# Minibinder edits against a Streptococcus DUF3850 protein

A phenylalanine on one of its strands lies at the heart of the modelled binding site on this DUF3850 domain-containing protein from Streptococcus. The starting design was a 65-residue minibinder with three helices. All structures and outcomes here were computed, with each edit's effect inferred from a predicted interface and never measured.

Target sequence: MKKHDLKCHPQYFEAIKNGLKTFECRYNDRGFQVGDQLILREYDSQLGYSGRVLTKTVTYILSDFIGLTDNFVILSLDENSRK

Starting binder: GPDKISKEEGRKVLLALSKEREPIDDEALHNLMAKVLGREISIVAMNNFFMKLAPIVIKELKEEQ

Co-folded model of the target and the binder:
Amino acid sequence: MKKHDLKCHPQYFEAIKNGLKTFECRYNDRGFQVGDQLILREYDSQLGYSGRVLTKTVTYILSDFIGLTDNFVILSLDENSRK
Amino acid sequence: GPDKISKEEGRKVLLALSKEREPIDDEALHNLMAKVLGREISIVAMNNFFMKLAPIVIKELKEEQ
Repeated sequence: MKKHDLKCHPQYFEAIKNGLKTFECRYNDRGFQVGDQLILREYDSQLGYSGRVLTKTVTYILSDFIGLTDNFVILSLDENSRK
Repeated sequence: GPDKISKEEGRKVLLALSKEREPIDDEALHNLMAKVLGREISIVAMNNFFMKLAPIVIKELKEEQ
């Protein structure tokens, strides 16, 4: 399975960390697959990388739907690495 | 409340997303949704939409003639 390195703005990084945000909507330019890992690196446009990182597993992919055709996918993230 | 999204509003959000040609980050996605809905929404409302409502709306839009 592949690892995908993705920038994540602090507000949304915090939401993912706290379990409030369990999805990513991304351009499907990387061939995302269930079981792939997302390496979410906290990044601010003015401050750069904070050094905080979250690793999440893609558990489900919504694709081939009218709103997000071939160009976008909804990636469902595991809710917690512990469970 | 203002964080509740109807199926009709969900349809509008999905149609607006289908027109995007450029990569969209979380901030741009939030702004697009707020613009389409005419109001601010929370990150929780965004999550509920994509994880719960959007699959339902997509299924209904795919219904056969």

That phenylalanine, target Phe23, was surrounded by binder Leu29, Met46, Asn47, Phe50 and Met51. To one side, the binder's second and third helices met target Tyr12 and Lys21. To the other, the binder reached target Phe72, Leu62 and the loop holding Phe65 and Ile66.

## Trial 1: E27L

Once the binder carried E27L, its predicted affinity rose. Glu27, in the second helix, had hydrogen-bonded to target Tyr12. Leucine packed against that ring instead, while binder His30 gained both a hydrogen bond and packing with it. The tyrosine thus kept a polar partner and acquired nonpolar cover, which probably explains the gain. The edit was carried forward.

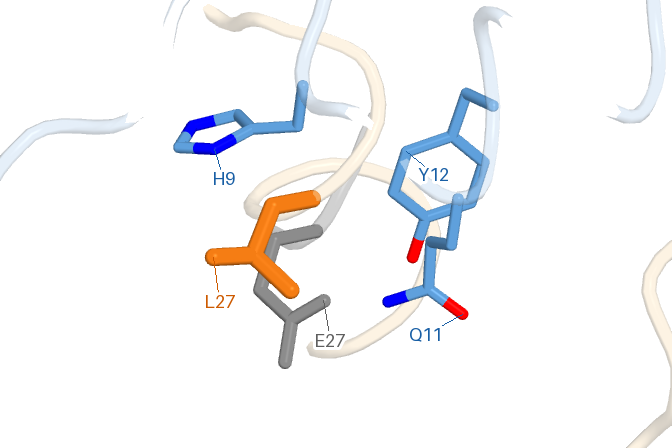
E27L beside target His9, Gln11 and Tyr12, with the old side chain gray, the new one orange and target residues blue. Throughout, dashed lines are the polar contacts of just the one model drawn; the text counts only contacts that most of the models share.

## Trial 2: L15M

With L15M in place, the binder appeared to match the running best in predicted binding. Leu15, in the first helix, had only grazed target Ile66, whereas the longer, flexible methionine rested against it. This extra contact at the rim apparently mattered little, and leucine stayed.

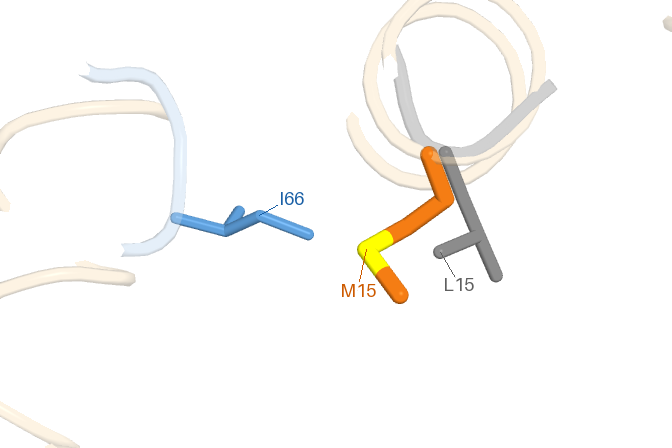
L15M with target Ile66.

## Trial 3: I43Y

Predicted binding after I43Y was greatly reduced. Ile43, in the third helix, had packed against target Tyr12, Ala15 and Lys21, and tyrosine met the same three. Elsewhere, binder Asp26 and Asn47 gained hydrogen bonds to the target backbone and Met51 reached target Tyr60, but Leu17, Glu20 and Leu29 lost packing on target Cys25, Phe72 and Phe23, respectively. The bulky ring may have shifted the binder in its seat. Isoleucine was kept.

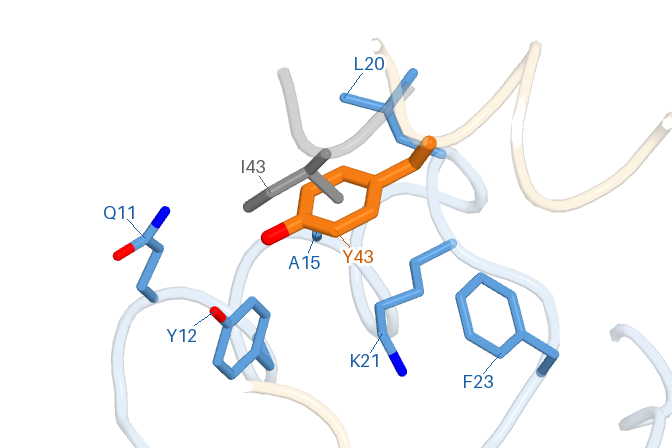
I43Y among target Gln11, Tyr12, Ala15, Leu20, Lys21 and Phe23.

## Trial 4: H30M

The binder bearing H30M was predicted to engage the target less tightly than the running best did. His30, in the second helix, had both packed on target Tyr12 and hydrogen-bonded to it. Methionine scarcely reached the tyrosine, and binder Leu27 lost its hold on that ring too. The flat, polar histidine seemed to support this patch in a way a flexible nonpolar chain could not, and it remained.

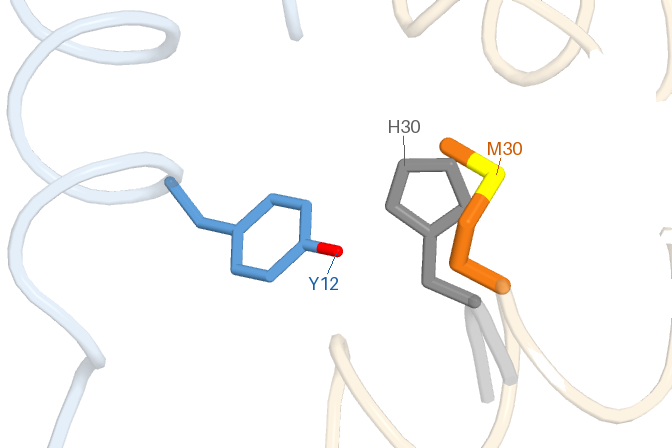
H30M next to target Tyr12.

## Trial 5: S18A

Binding was modelled for S18A, which neither helped nor hurt. Ser18, in the first helix, had made only glancing contact with target Ile66, Thr69 and Asn71. Alanine packed on target Leu68, while binder Leu17 lost contact with target Cys25 and binder Lys62 with target Asp64. The serine hydroxyl appeared dispensable, but the edit offered no net gain and was dropped.

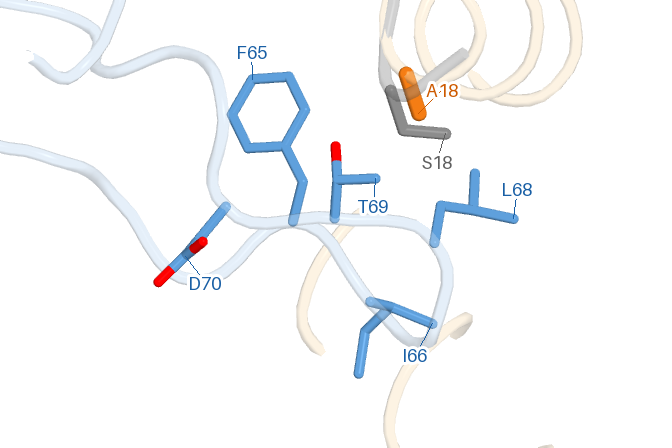
S18A near target Phe65, Ile66, Leu68, Thr69 and Asp70.

## Trial 6: L17A

When the binder took on L17A, its computed affinity rose. Leu17, in the first helix, had packed against target Cys25, Phe65 and Phe72, of which alanine retained only Phe72. Binder Glu20, Leu29 and Lys62 each lost a contact as well. However, binder Asp26 now packed on target Cys25 and hydrogen-bonded to its backbone, including a bond between the two main chains. Removing bulk may have let the second helix settle against that strand. The edit joined E27L in the running best.

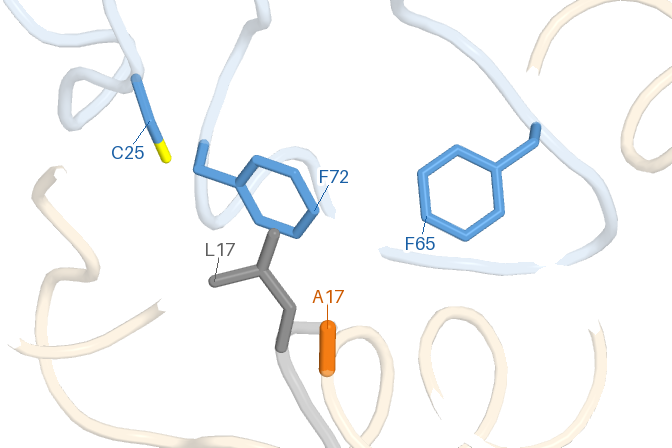
L17A facing target Cys25, Phe65 and Phe72.

## Trial 7: I58V

With I58V in place, the binder looked level with the running best in modelled binding. Valine, one carbon smaller, preserved the third helix's packing on target Leu62 and Phe65, and binder Lys62 regained contact with target Asp64. Either branched side chain seemed adequate here, and the running best was left as it stood.

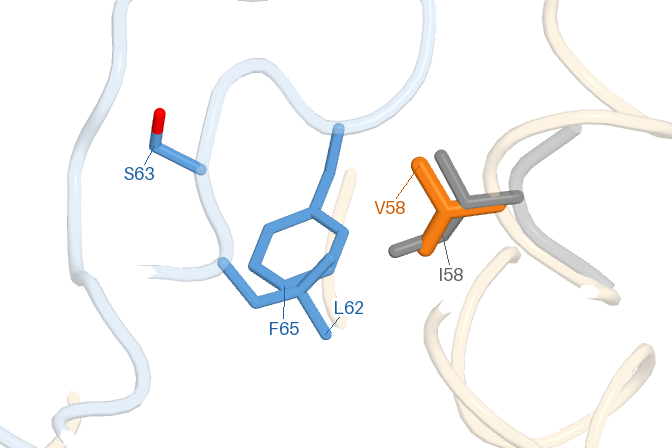
I58V alongside target Leu62, Ser63 and Phe65.

## Trial 8: S18W+F50W+I58V+E63A

Predicted binding after S18W+F50W+I58V+E63A was improved. Ser18 had merely brushed target Phe65 and Leu68. Trp18 packed on target Asp64, Ile66 and Phe72, and its backbone hydrogen-bonded to Asn71. In the third helix, Trp50 kept the phenylalanine's contacts with target Phe23 and Ile74 and added Leu62 and Phe72. Val58 retained target Leu62 but lost Phe65, and binder position 63 had no steady contact before or after.

The two broad indole rings plausibly covered more of the target's nonpolar face. I58V had been neutral alone, but the other edits were not tested separately, so the gain belongs to the set. All four were carried forward.

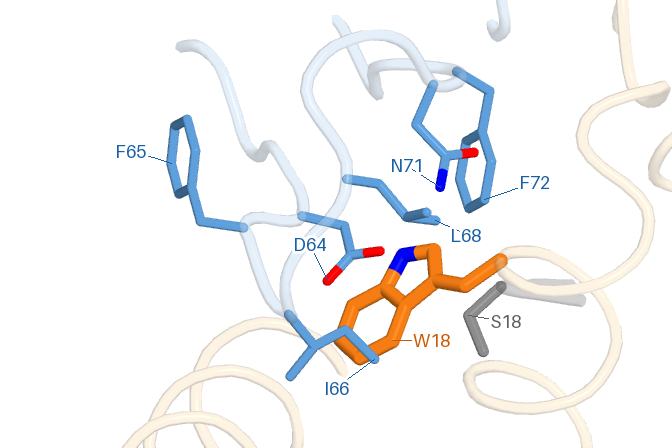
S18W with target Asp64, Phe65, Ile66, Leu68, Asn71 and Phe72.

## Trial 9: K62Y

The binder bearing K62Y was expected to hold the target about as tightly as the running best did. Near the end of the third helix, lysine and tyrosine both packed on target Phe65, and binder Ala17 gained a backbone hydrogen bond to target Asn71. The lysine's hydrocarbon stem apparently served as well as a ring, so it stayed.

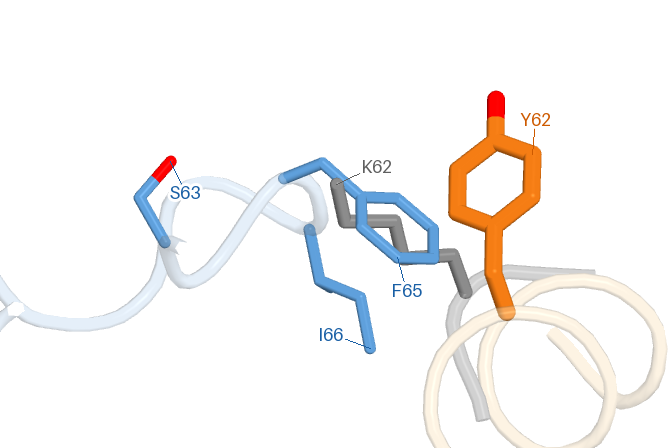
K62Y beside target Ser63, Phe65 and Ile66.

## Trial 10: I43T

Binding was computed for I43T, which hurt it severely. The smaller, more polar threonine gave up the isoleucine's contacts with target Tyr12, Ala15 and Lys21 and packed only on Leu20. The second helix loosened too: binder Asp26 lost target Glu24, Leu27 lost target His9, and His30 lost its hydrogen bond to Tyr12. Together with I43Y, this suggested a pocket that needs a closely fitting nonpolar side chain. Ile43 was retained.

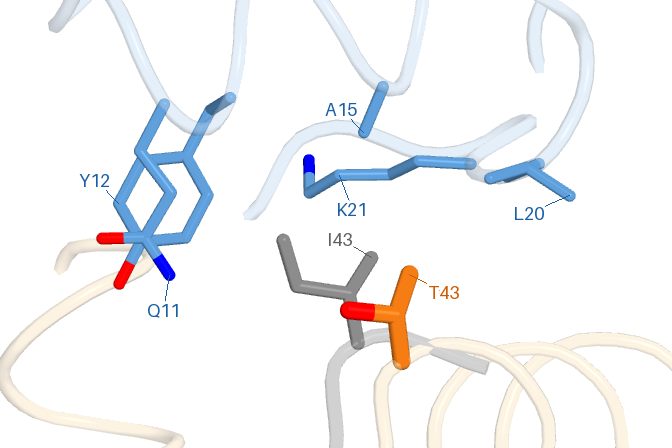
I43T among target Gln11, Tyr12, Ala15, Leu20 and Lys21.

## Trial 11: D25M+H30E+N47Q+Q65F

Once the binder carried D25M+H30E+N47Q+Q65F, its predicted affinity fell sharply. No reliable bound arrangement emerged, so the new contacts are unknown. Previously, binder Asp25 had grazed target His9 and Cys25, His30 had bonded to Tyr12, and Gln65 had rested on Ile66. Binder Asn47 had packed on target Lys21 and Phe23 and hydrogen-bonded to both the side chain and backbone of Thr22. Such bonds depend on reach, which glutamine would alter, but no single edit could be blamed. The set was discarded.

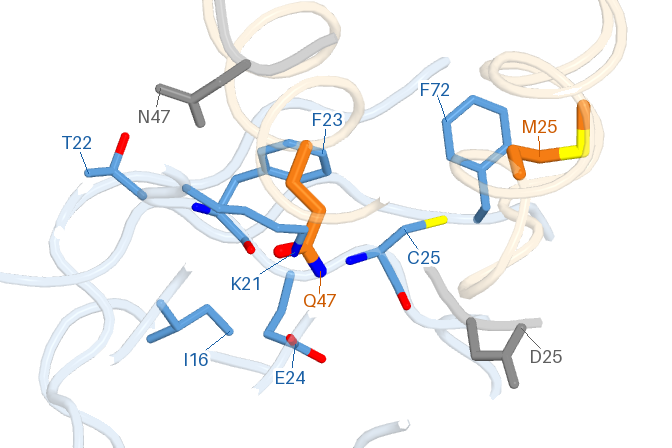
N47Q and D25M, laid onto the earlier design's pose, with target Ile16, Lys21, Thr22, Phe23, Glu24, Cys25 and Phe72.

## Trial 12: L15F+D25R+L29I+M46I

With L15F+D25R+L29I+M46I in place, the binder appeared to fall far short of the running best in predicted binding. Phe15 still only skimmed target Ile66, and Arg25 only Cys25. Ile29 kept target Cys25 but traded Phe23 for Phe72, while Ile46 stayed on Phe23. Despite new contacts from binder Ala17 and Asn47, Ile43 lost target Tyr12 and Ala15, and Leu27 lost His9. Weaker packing around Tyr12 may explain the drop, though the responsible edit was unclear. None was kept.

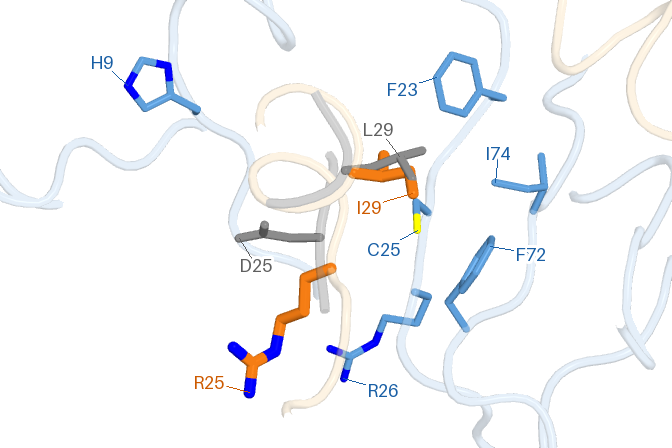
L29I and D25R with target His9, Phe23, Cys25, Arg26, Phe72 and Ile74.

## Trial 13: D25W

Modelled binding after D25W was much reduced. Asp25, in the loop before the second helix, had hardly met the target, whereas tryptophan packed on target His9 and Arg26. The contacts did not explain the loss. Aspartate often caps the start of a helix, so it may have been shaping the binder itself, an idea also consistent with the methionine and arginine variants. Asp25 remained.

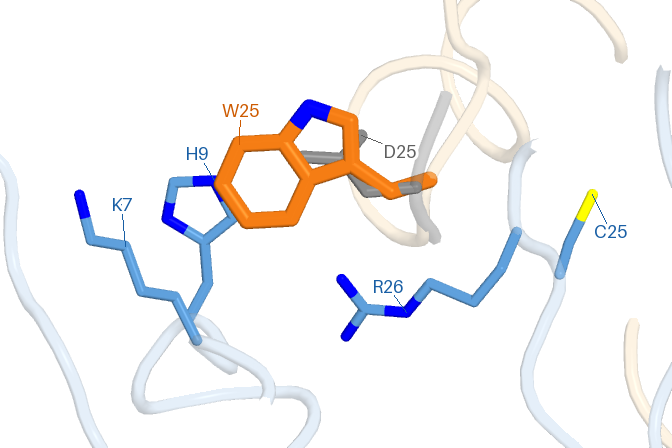
D25W near target Lys7, His9, Cys25 and Arg26.

## Trial 14: D26L+L27F+P55E+L61K

The binder bearing D26L+L27F+P55E+L61K was predicted to engage the target far less tightly than the running best did, and could not be placed with confidence. Binder Asp26 had formed a salt bridge with target Lys21 and a hydrogen bond to the Cys25 backbone, despite lying near the like-charged Glu24. A leucine side chain can supply neither. Binder Leu27 had packed on target His9 and Tyr12, Pro55 had packed on Leu62, and Leu61 had grazed Ile66. Lost polar bonds, added bulk or new charges could each have contributed, and the set was dropped.

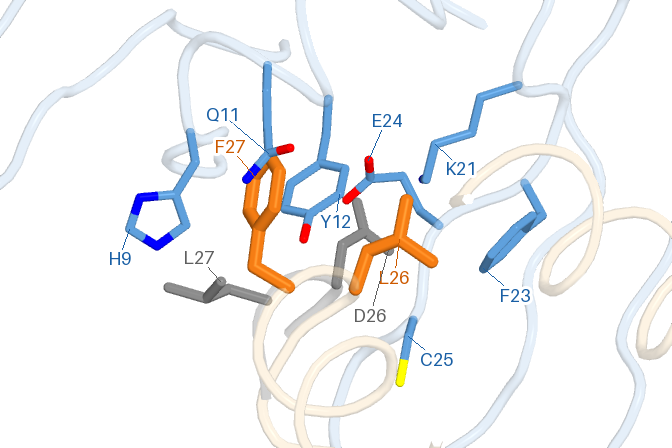
D26L and L27F, laid onto the earlier design's pose, with target His9, Gln11, Tyr12, Lys21, Phe23, Glu24 and Cys25.

## Trial 15: P23I

Binding was modelled for P23I, which left it about the same. In the binder's loop after the first helix, proline and isoleucine both packed on target Phe72. Either nonpolar side chain seemed sufficient, and proline stayed.

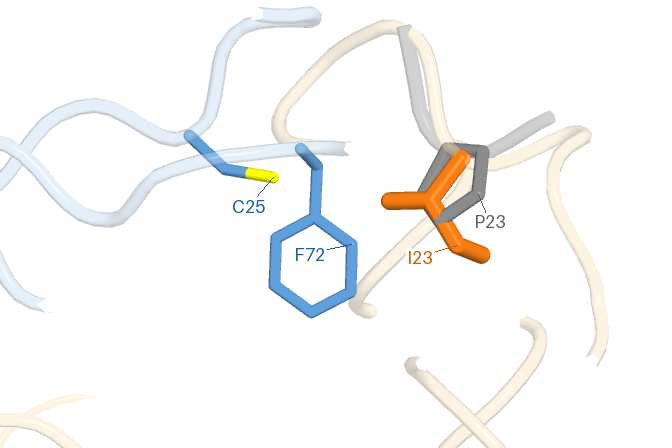
P23I beside target Cys25 and Phe72.

## Trial 16: D26P+I43T+L61N+Q65M

When the binder took on D26P+I43T+L61N+Q65M, its expected affinity fell steeply, and the model found no dependable placement. Proline removed the charge with which binder Asp26 had paired with target Lys21. Binder Leu61 and Gln65 had been at the rim, by target Ile66. I43T had already caused a large predicted loss alone, so this result said little about its companions. The set was not kept.

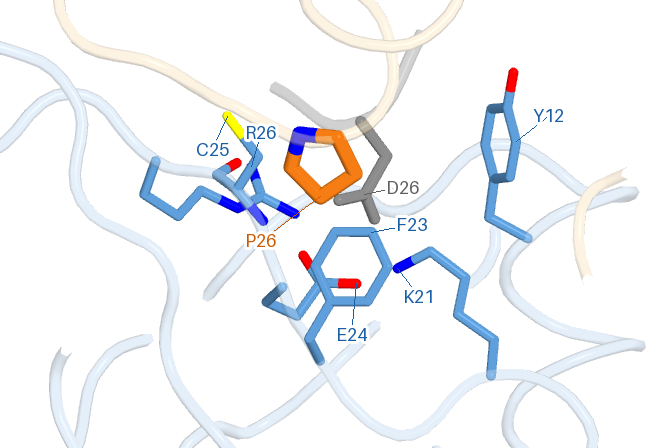
D26P, laid onto the earlier design's pose, with target Tyr12, Lys21, Phe23, Glu24, Cys25 and Arg26.

## The resulting design

The overall best came from trial 8 and carried L17A+S18W+E27L+F50W+I58V+E63A. Its predicted binding was far better than the starting design's, and its interface was modelled with confidence.

Final binder: GPDKISKEEGRKVLLAAWKEREPIDDLALHNLMAKVLGREISIVAMNNFWMKLAPIVVKELKAEQ

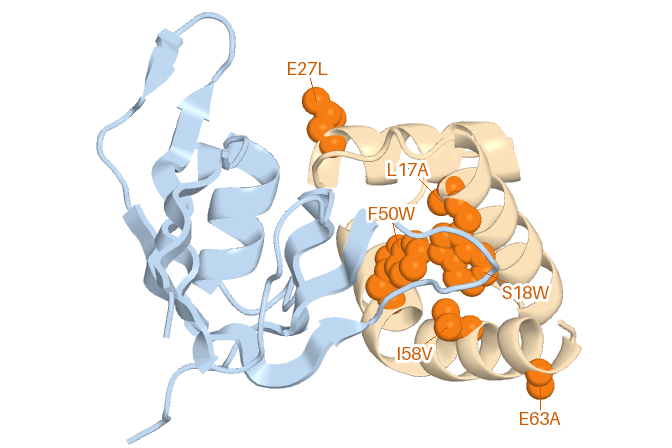
The final complex, with the target pale blue, the binder pale orange and side chains that differ from the start shown as orange spheres.

## What the target wanted

Around target Tyr12, the predictions favored a medium, branched nonpolar side chain at binder position 43, leucine at 27 and a hydrogen-bonding histidine at 30. Across target Phe23, Leu62, Phe72 and Ile74, they favored broad nonpolar cover from binder Leu29, Met46, Trp50 and Met51, with Trp18 reaching Phe72 and Ile66 and a small residue at 17. The tryptophans were supported only as part of a set.

The favored design also had two polar anchors: binder Asp26 against target Lys21 and the Cys25 backbone, and binder Asn47 against target Thr22. Both were changed only in groups, so their individual worth remained uncertain.

Binder positions 15, 23, 58 and 62 tolerated the substitutions tried there singly. The predictions argued against a bulky ring or small polar residue at 43, methionine at 30, and a large replacement for Asp25, however slight its contact with the target looked.